Interviewer: How does a binder grip helices where glycines leave little but backbone to hold, with leucines, tyrosines and polar side chains close by? That is the problem on this bacterial Hpt domain-containing protein.

The target sequence is: MPRVTIDPDLADLVPGYLGNRRADVDRIGAALAVSDFATVRRLGHSMKGTGGGYGFDEITRLGGGIEDAALVTDADTVRALNSELAHYLAVVEVDYGAASVFPDRPS

The starting 92-residue minibinder is: MSKEELKIRSRKANARFLRRAAEAAEAQGEEVDFNLLDKVADKFFGVEGKVVNREYTREDLERSLRSFEAQGFPKEVLALLREFYEELLALQ

In silico complex, binder last:
């Protein structure tokens, strides 16, 4: 199962953040159904940004892939990545460990 | 300070802002507005790039705060954002 380590300061926010990403899966699906690649591109771009902000590198990767596929109107790739995103959101296990800090002498 | 260290410190500051914004909402008995937090996190993506390249300016900071104010962000959140963006300016 995919695992991610997130800054403990974000612990109370992660469920809501992931909830918004699950809503994005639905929005992307709806936009694809009407060939609205501009909306798909915007949602992918935003997902790429927020993934970095929360530390969800896999969401950043998937969002960037969706954005790139939407740019070239590749519906099949958007659909595949959106399905991968939906699966990731359903199974991801989140750990709240000490964020990587760069002390002068790492252990 | 290296670009990697600037990135990590910027992300830590961003996490602290997000937590403080959530705490402010809870202190007022309000639910956290995750759409608002998404907008800030999305803006941070571009801001982080500027900070890492030592290109983030006070003009950028003021423009962002005016934009969020025009979108109806609460004054308490705007104050927390200013503290956060000031911290980013000081990092570079």
């Amino acid at each position: 199962m995919p695992r991610v380590t997130i800054d403990p300061d974000l612990a109370d926010l992660v469920p809501g953040y992931l909830g918004n990403r699950r809503a994005d899966v639905d929005r992307i699906g709806a936009a694809l159904a009407v060939s609205d690649f501009a909306t798909v591109r915007r949602l992918g771009h935003s997902m790429k940004g927020t993934g970095g902000g929360y530390g969800f590198d896999e969401i950043t990767r998937l969002g960037g892939g969706i954005e790139d596929a939407a740019l070239v109107t590749d519906a099949d790739t958007v659909r595949a990545l959106n399905s991968e995103l939906a699966h990731y959101l359903a199974v991801v296990e989140v750990d709240y460990g000490a964020a990587s800090v760069f002390p002068d002498r790492p252990s | 300070m290296s670009k990697e260290e600037l990135k990590i410190r910027s992300r830590k500051a961003n996490a602290r802002f997000l937590r403080r914004a959530a705490e402010a909402a809870e202190a007022q008995g309000e639910e956290v507005d995750f759409n608002l937090l998404d907008k800030v996190a999305d803006k941070f993506f571009g801001v982080e790039g500027k900070v890492v390249n030592r290109e983030y300016t006070r003009e950028d900071l003021e423009r962002s705060l005016r934009s969020f104010e025009a979108q109806g962000f609460p004054k308490e959140v705007l104050a927390l954002l200013r503290e956060f963006y000031e911290e980013l300016l000081a990092l570079q």

Designer: It uses two helices. On binder helix 1, R11 and N14 meet target G52 and G53, while A15, L18 and A22 cover a patch that includes target L10, L13 and Y54. Binder R19 pairs with target D9. On helix 2, F34 and L37 lie against target L13, N35 and D38 hydrogen-bond to target N20, and A41 and F45 rest on the target stretch from K48 to T50. Every structure and outcome here is a computed prediction, and none is a measurement.

Interviewer: What does N14L do on helix 1?

Designer: It ranks worse than the starting design. Binder N14 hydrogen-bonds to the backbone of target G53, whereas leucine can only lean against it. Binder A15 also loses touch with target D7. I infer that this exposed backbone prefers a polar partner, even though binder R11 gains a bond to target G52.

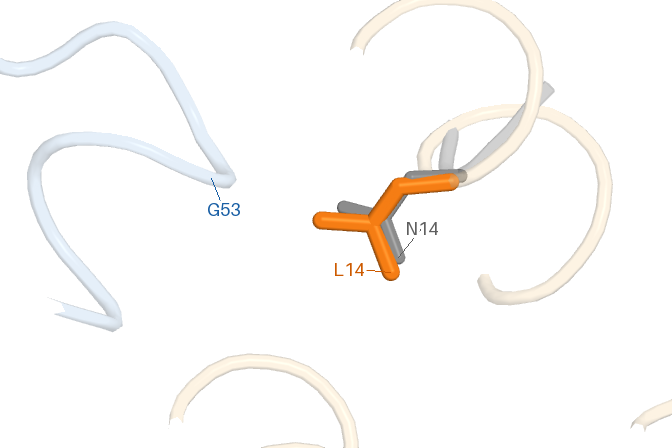
N14L beside target G53, with the old side chain gray, the new one orange and target residues blue. Only one of the repeated predictions is pictured each time, with dashes for its possible hydrogen bonds; the text goes by what most predictions agree on, which may be fewer bonds.

Interviewer: And K12Y, on the same helix?

Designer: That variant comes out behind. Binder K12 only grazes target D7, while tyrosine lies against target F102 and R105. The added contact doesn't explain the setback.

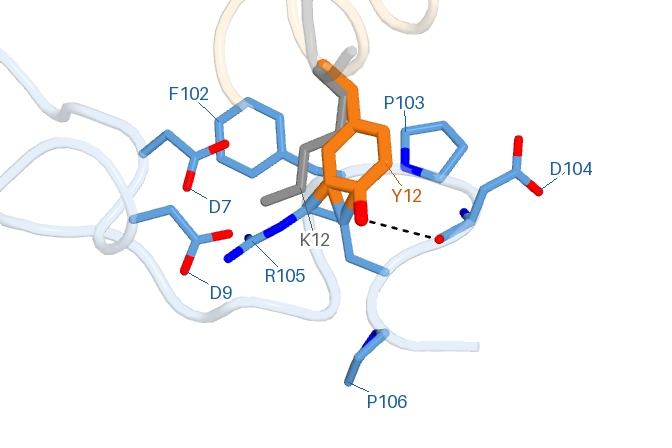
K12Y with nearby target residues, including D7, F102 and R105.

Interviewer: How does R19K fare?

Designer: It ranks about the same, so arginine stays. Both side chains touch target D9 and form a salt bridge with it, which suggests that either positive group serves here.

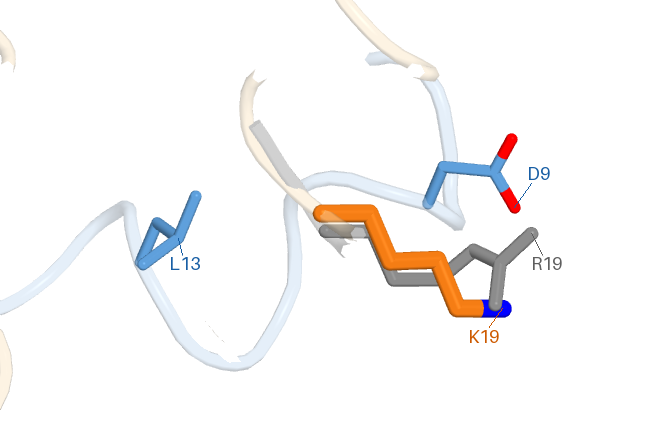
R19K near target D9 and L13.

Interviewer: On helix 2, what about F45K?

Designer: It falls far behind in the prediction. The binder's ring rests on target K48 and G49, but lysine finds no stable contact. Putting a positive charge near target K48 probably adds repulsion to the lost packing.

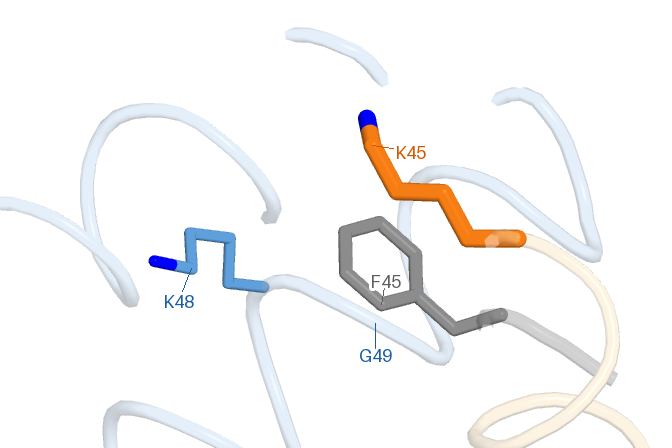
F45K beside target K48 and G49.

Interviewer: Next door, what happens with F44Y?

Designer: The ranking hardly moves, and the mutation isn't kept. Binder F44 brushes target G53, while tyrosine has no lasting contact. Elsewhere, binder R19 gains a salt bridge to target D12 and a bond to the D9 backbone, but binder N14 loses its hydrogen bond. These shifts may cancel.

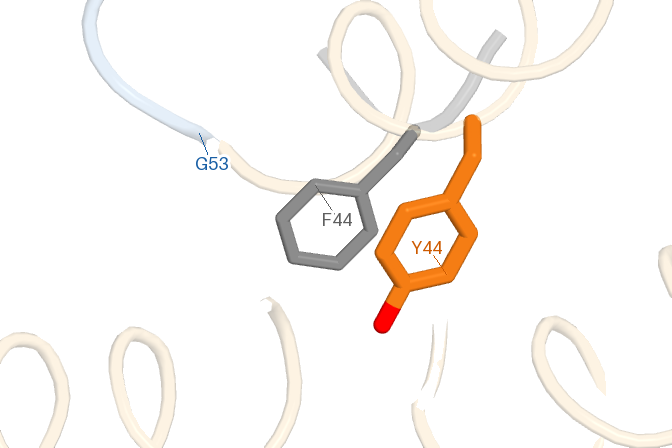
F44Y near target G53.

Interviewer: What does the prediction make of D38W?

Designer: It ranks far worse. Binder D38 hydrogen-bonds to target N20, forms a salt bridge with R21 and touches T50. With tryptophan, the binder can't be placed reliably at all. A bulky, uncharged ring probably suits neither the space nor those polar partners.

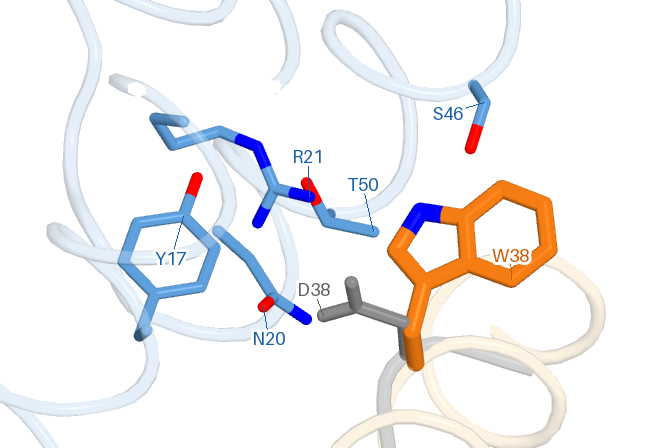
D38W laid onto the earlier design's pose, with target Y17, N20, R21, S46 and T50.

Interviewer: How about F45N?

Designer: It comes out level with the starting design, which stays in place. Asparagine keeps contact with target G49 and gives up K48. Apparently this position can do without an aromatic ring.

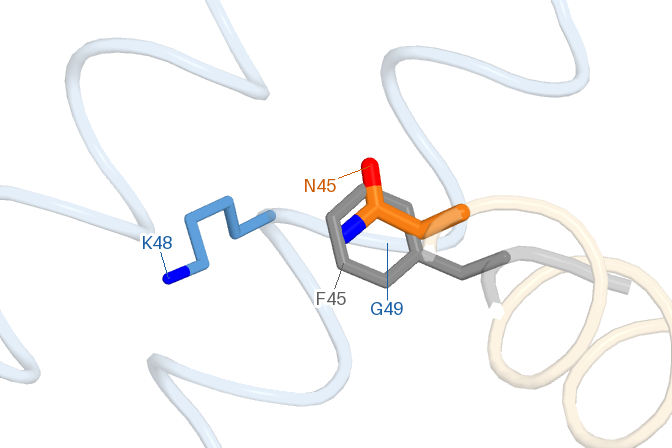
F45N alongside target K48 and G49.

Interviewer: And F44L?

Designer: That ranks worse. The faint contact with target G53 disappears, binder D38 leaves target T50, and binder R19 switches its salt bridge from target D9 to D12. Since tyrosine is tolerated, an aromatic ring here may help position the binder's helices.

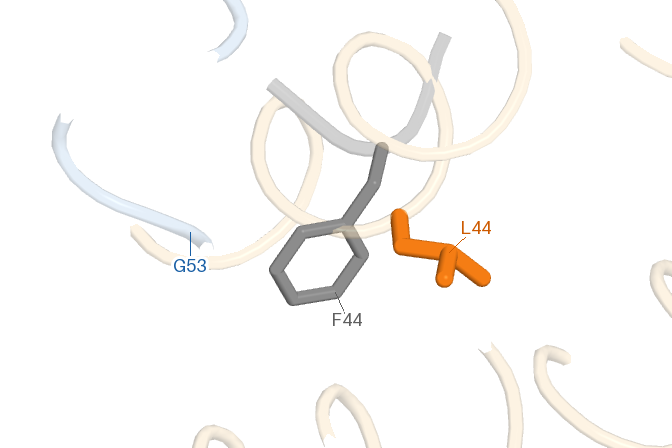
F44L near target G53.

Interviewer: Near the start of helix 1, what does E4D do?

Designer: It makes no real difference and is set aside. Neither acid holds a contact with the target, so shortening the side chain probably has little to disturb.

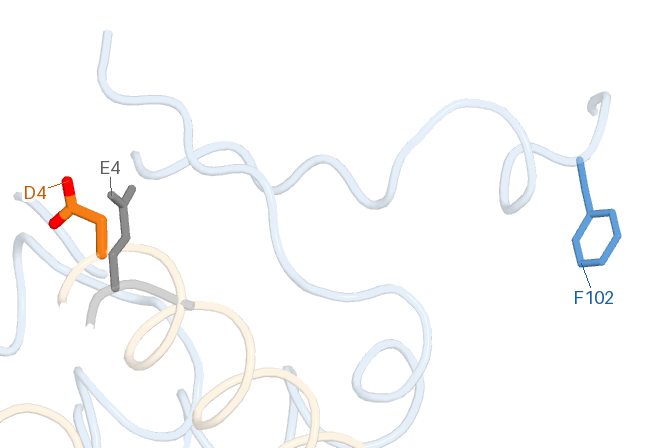
E4D with target F102.

Interviewer: Where does F45I land?

Designer: Behind the starting design. Isoleucine touches target G52 in place of K48 and G49. Its branch close to the backbone may fit poorly over G49, which both phenylalanine and asparagine reach. Hydrophobicity alone doesn't seem to be enough.

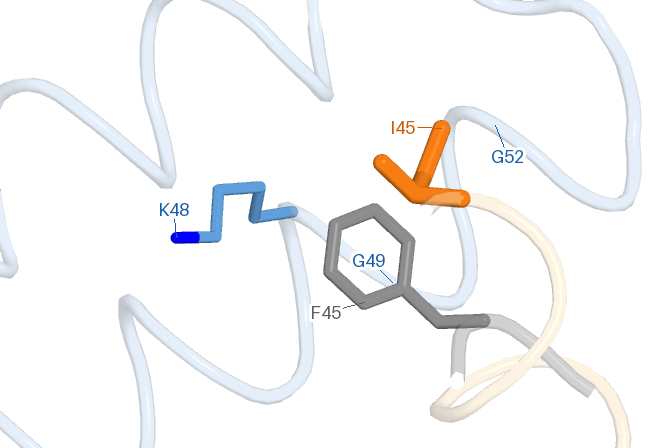
F45I with target K48, G49 and G52.

Interviewer: What about E4M?

Designer: It ranks about the same. Methionine reaches target P103, where glutamate has no regular partner, but that contact brings no predicted benefit. The starting design is still the best design so far.

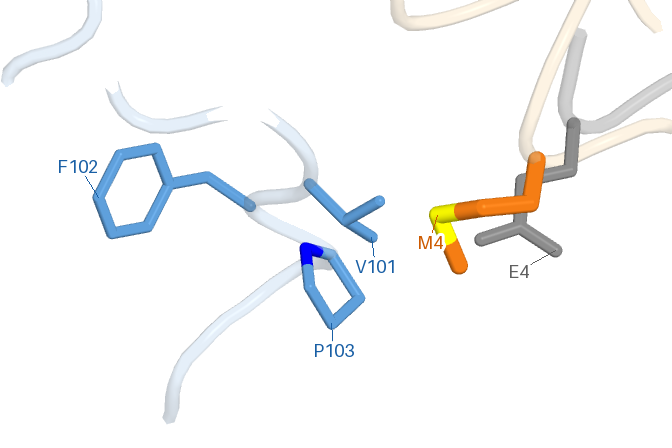
E4M near target V101, F102 and P103.

Interviewer: On helix 2, how does D42I turn out?

Designer: It comes out ahead and becomes the best design so far. Aspartate only skims target H45, S46, G49 and T50, whereas isoleucine settles against S46, G49 and T50. A hydrophobic side chain can plausibly cover these small residues without the cost of stripping water from a charge. Binder R11 also gains a hydrogen bond to the target G52 backbone, while binder L37 slips off target L13.

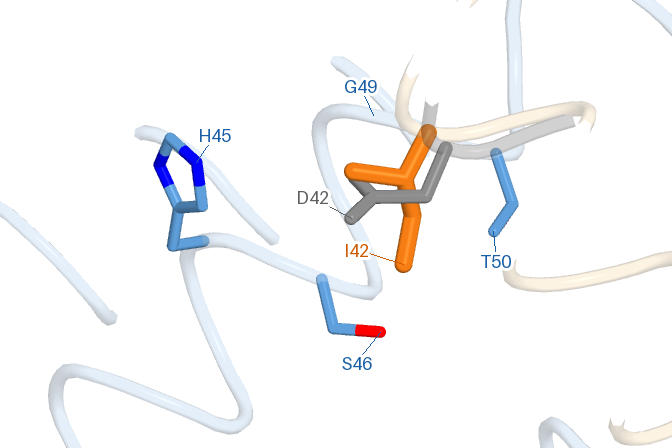
D42I beside target H45, S46, G49 and T50.

Interviewer: With I42 in place, what does F44L do?

Designer: It ranks worse than the D42I design. Binder F44 now rests on target G53, and leucine loses that contact, along with the bond from binder N14 to the same glycine. Binder F45 picks up target T50, G53 and Y54, apparently without making up the loss. F44 stays.

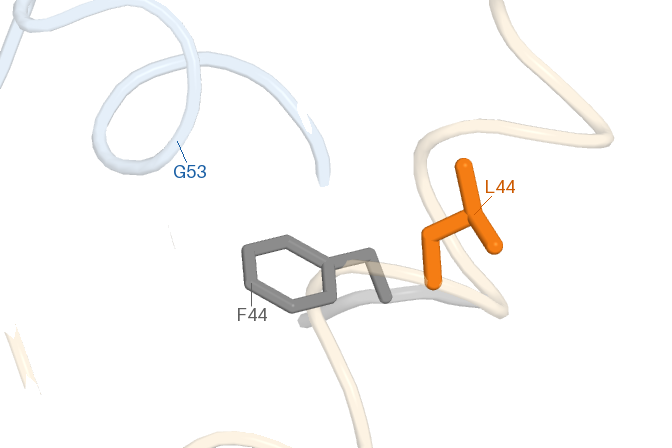
F44L in the I42 background, near target G53.

Interviewer: And K43N?

Designer: This one ranks better and is carried forward with D42I. Neither lysine nor asparagine keeps contact with the target, though binder L37 returns to target L13. The effect may be indirect, as the contacts at position 43 don't account for it.

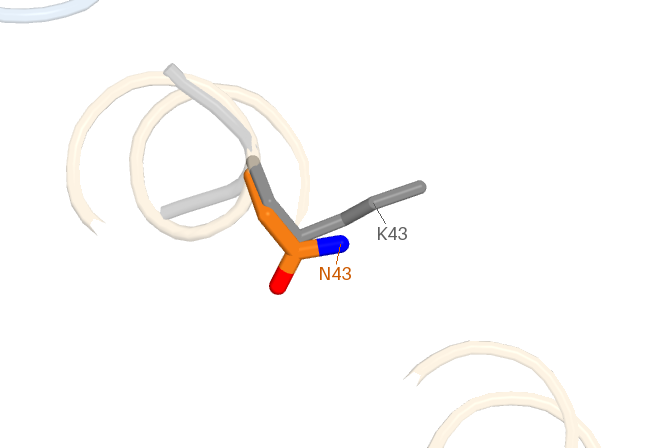
K43N, with no target residue close enough to be drawn.

Interviewer: What happens when F45D is added?

Designer: The variant moves ahead, making it the best design so far. Aspartate keeps target G49 and drops the ring's contact with K48, while binder A41 gains target Y54. A negative charge near K48 may help, which fits lysine doing badly and asparagine being neutral in the starting background. No salt bridge appears, though, so that remains an inference.

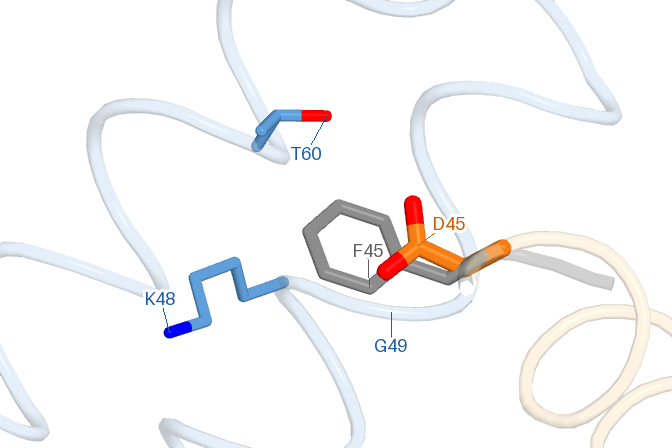
F45D with target K48, G49 and T60.

Interviewer: How does D38N compare with that design?

Designer: It comes out behind. Asparagine still touches target T50 but loses the salt bridge to R21 and the hydrogen bond to N20. Binder N35 lets go of target N20 as well. Because the size barely changes, the charge is probably what holds this polar network together.

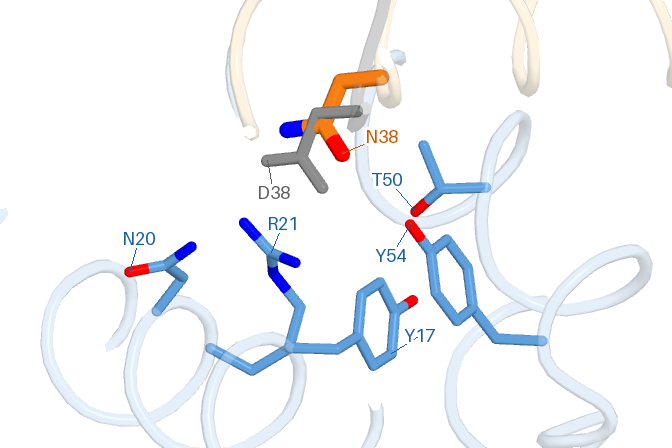
D38N among target Y17, N20, R21, T50 and Y54.

Interviewer: What about A41P, within helix 2?

Designer: It ranks far worse. Alanine nestles against target T50 and Y54, and proline holds neither. Binder N35 loses target N20, and binder F44 shifts to a backbone hydrogen bond with target G49. Proline lacks the amide hydrogen that a helix uses, so it likely distorts this segment.

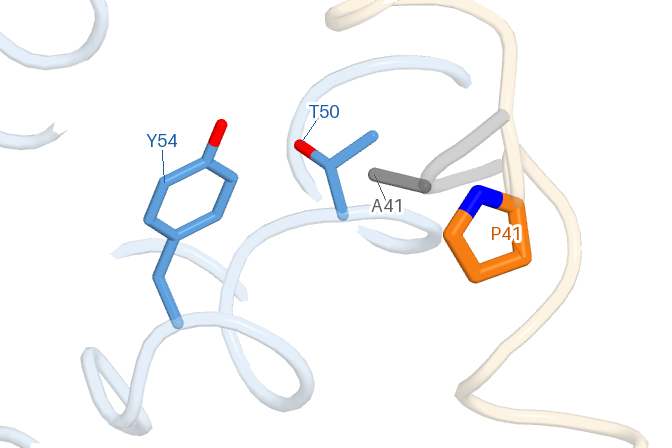
A41P beside target T50 and Y54.

Interviewer: Back on helix 1, what does R9Y do?

Designer: The prediction is essentially unchanged, so R9 remains. Tyrosine lies against target F102, which arginine scarcely reaches. Bringing those rings together seems to add little.

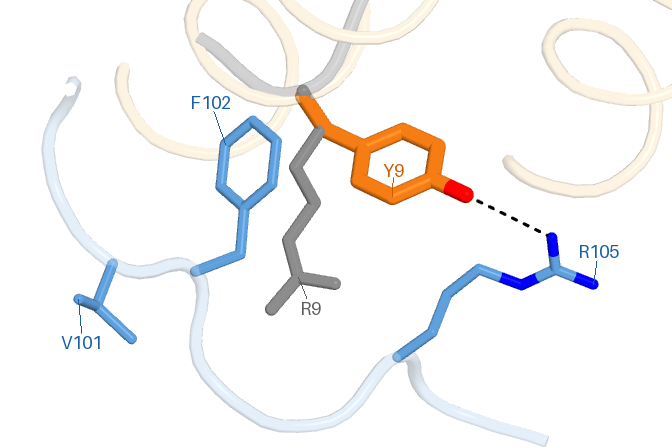
R9Y near target V101, F102 and R105.

Interviewer: And I42D?

Designer: It drops far behind the best design so far. Close packing against target S46, G49 and T50 gives way to glancing contact with H45, G49 and T50. This reversal keeps binder N43 and D45, so it shows that isoleucine still matters alongside them. Repulsion between binder D42 and D45 might add to the penalty.

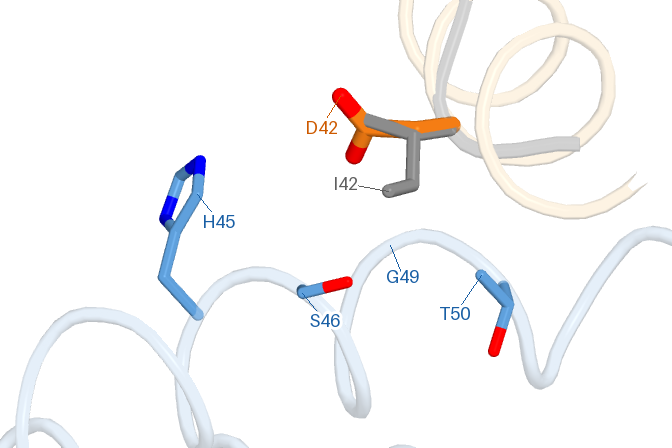
I42D with target H45, S46, G49 and T50.

Interviewer: Which design is best overall?

Designer: D42I/K43N/F45D, which ranks far better than the start and has a confidently predicted interface.

Its sequence is: MSKEELKIRSRKANARFLRRAAEAAEAQGEEVDFNLLDKVAINFDGVEGKVVNREYTREDLERSLRSFEAQGFPKEVLALLREFYEELLALQ

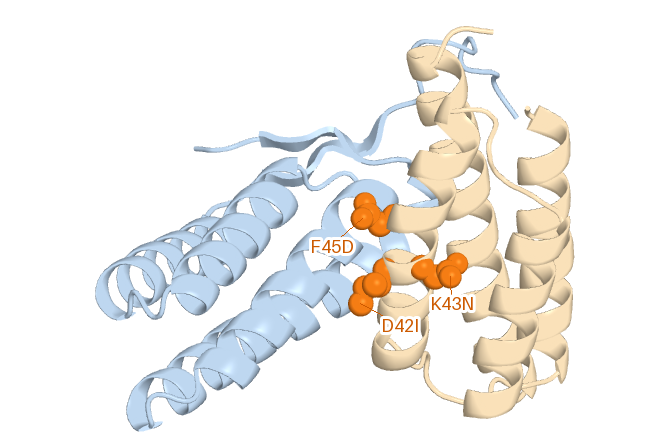
The whole final complex, with the target pale blue, the binder pale orange and the side chains of D42I/K43N/F45D as orange spheres.

Interviewer: So what does this target want from a binder?

Designer: The predictions favor close coverage of its glycine-rich helix, next to a charged anchor. On binder helix 2, that means aspartate at 38 for target N20 and R21, a helix-friendly alanine at 41 against T50 and Y54, and hydrophobic isoleucine at 42 over S46, G49 and T50. They also favor an aromatic ring at binder position 44, aspartate at 45 and, for unclear reasons, asparagine over lysine at 43.

On helix 1, they favor asparagine at 14 to bond with the target G53 backbone, and accept arginine or lysine at 19. Binder A15, L18, A22, F34 and L37 cover the patch around target L10 and L13, and binder R11 and N35 add hydrogen bonds, though no variant tests those positions.

The things to avoid in the binder are tryptophan or a lost charge at 38, proline at 41, aspartate at 42, leucine at 14 or 44, and lysine or isoleucine at 45. Reaching from binder positions 4, 9 or 12 toward the target's tail around F102 adds contact with no predicted gain.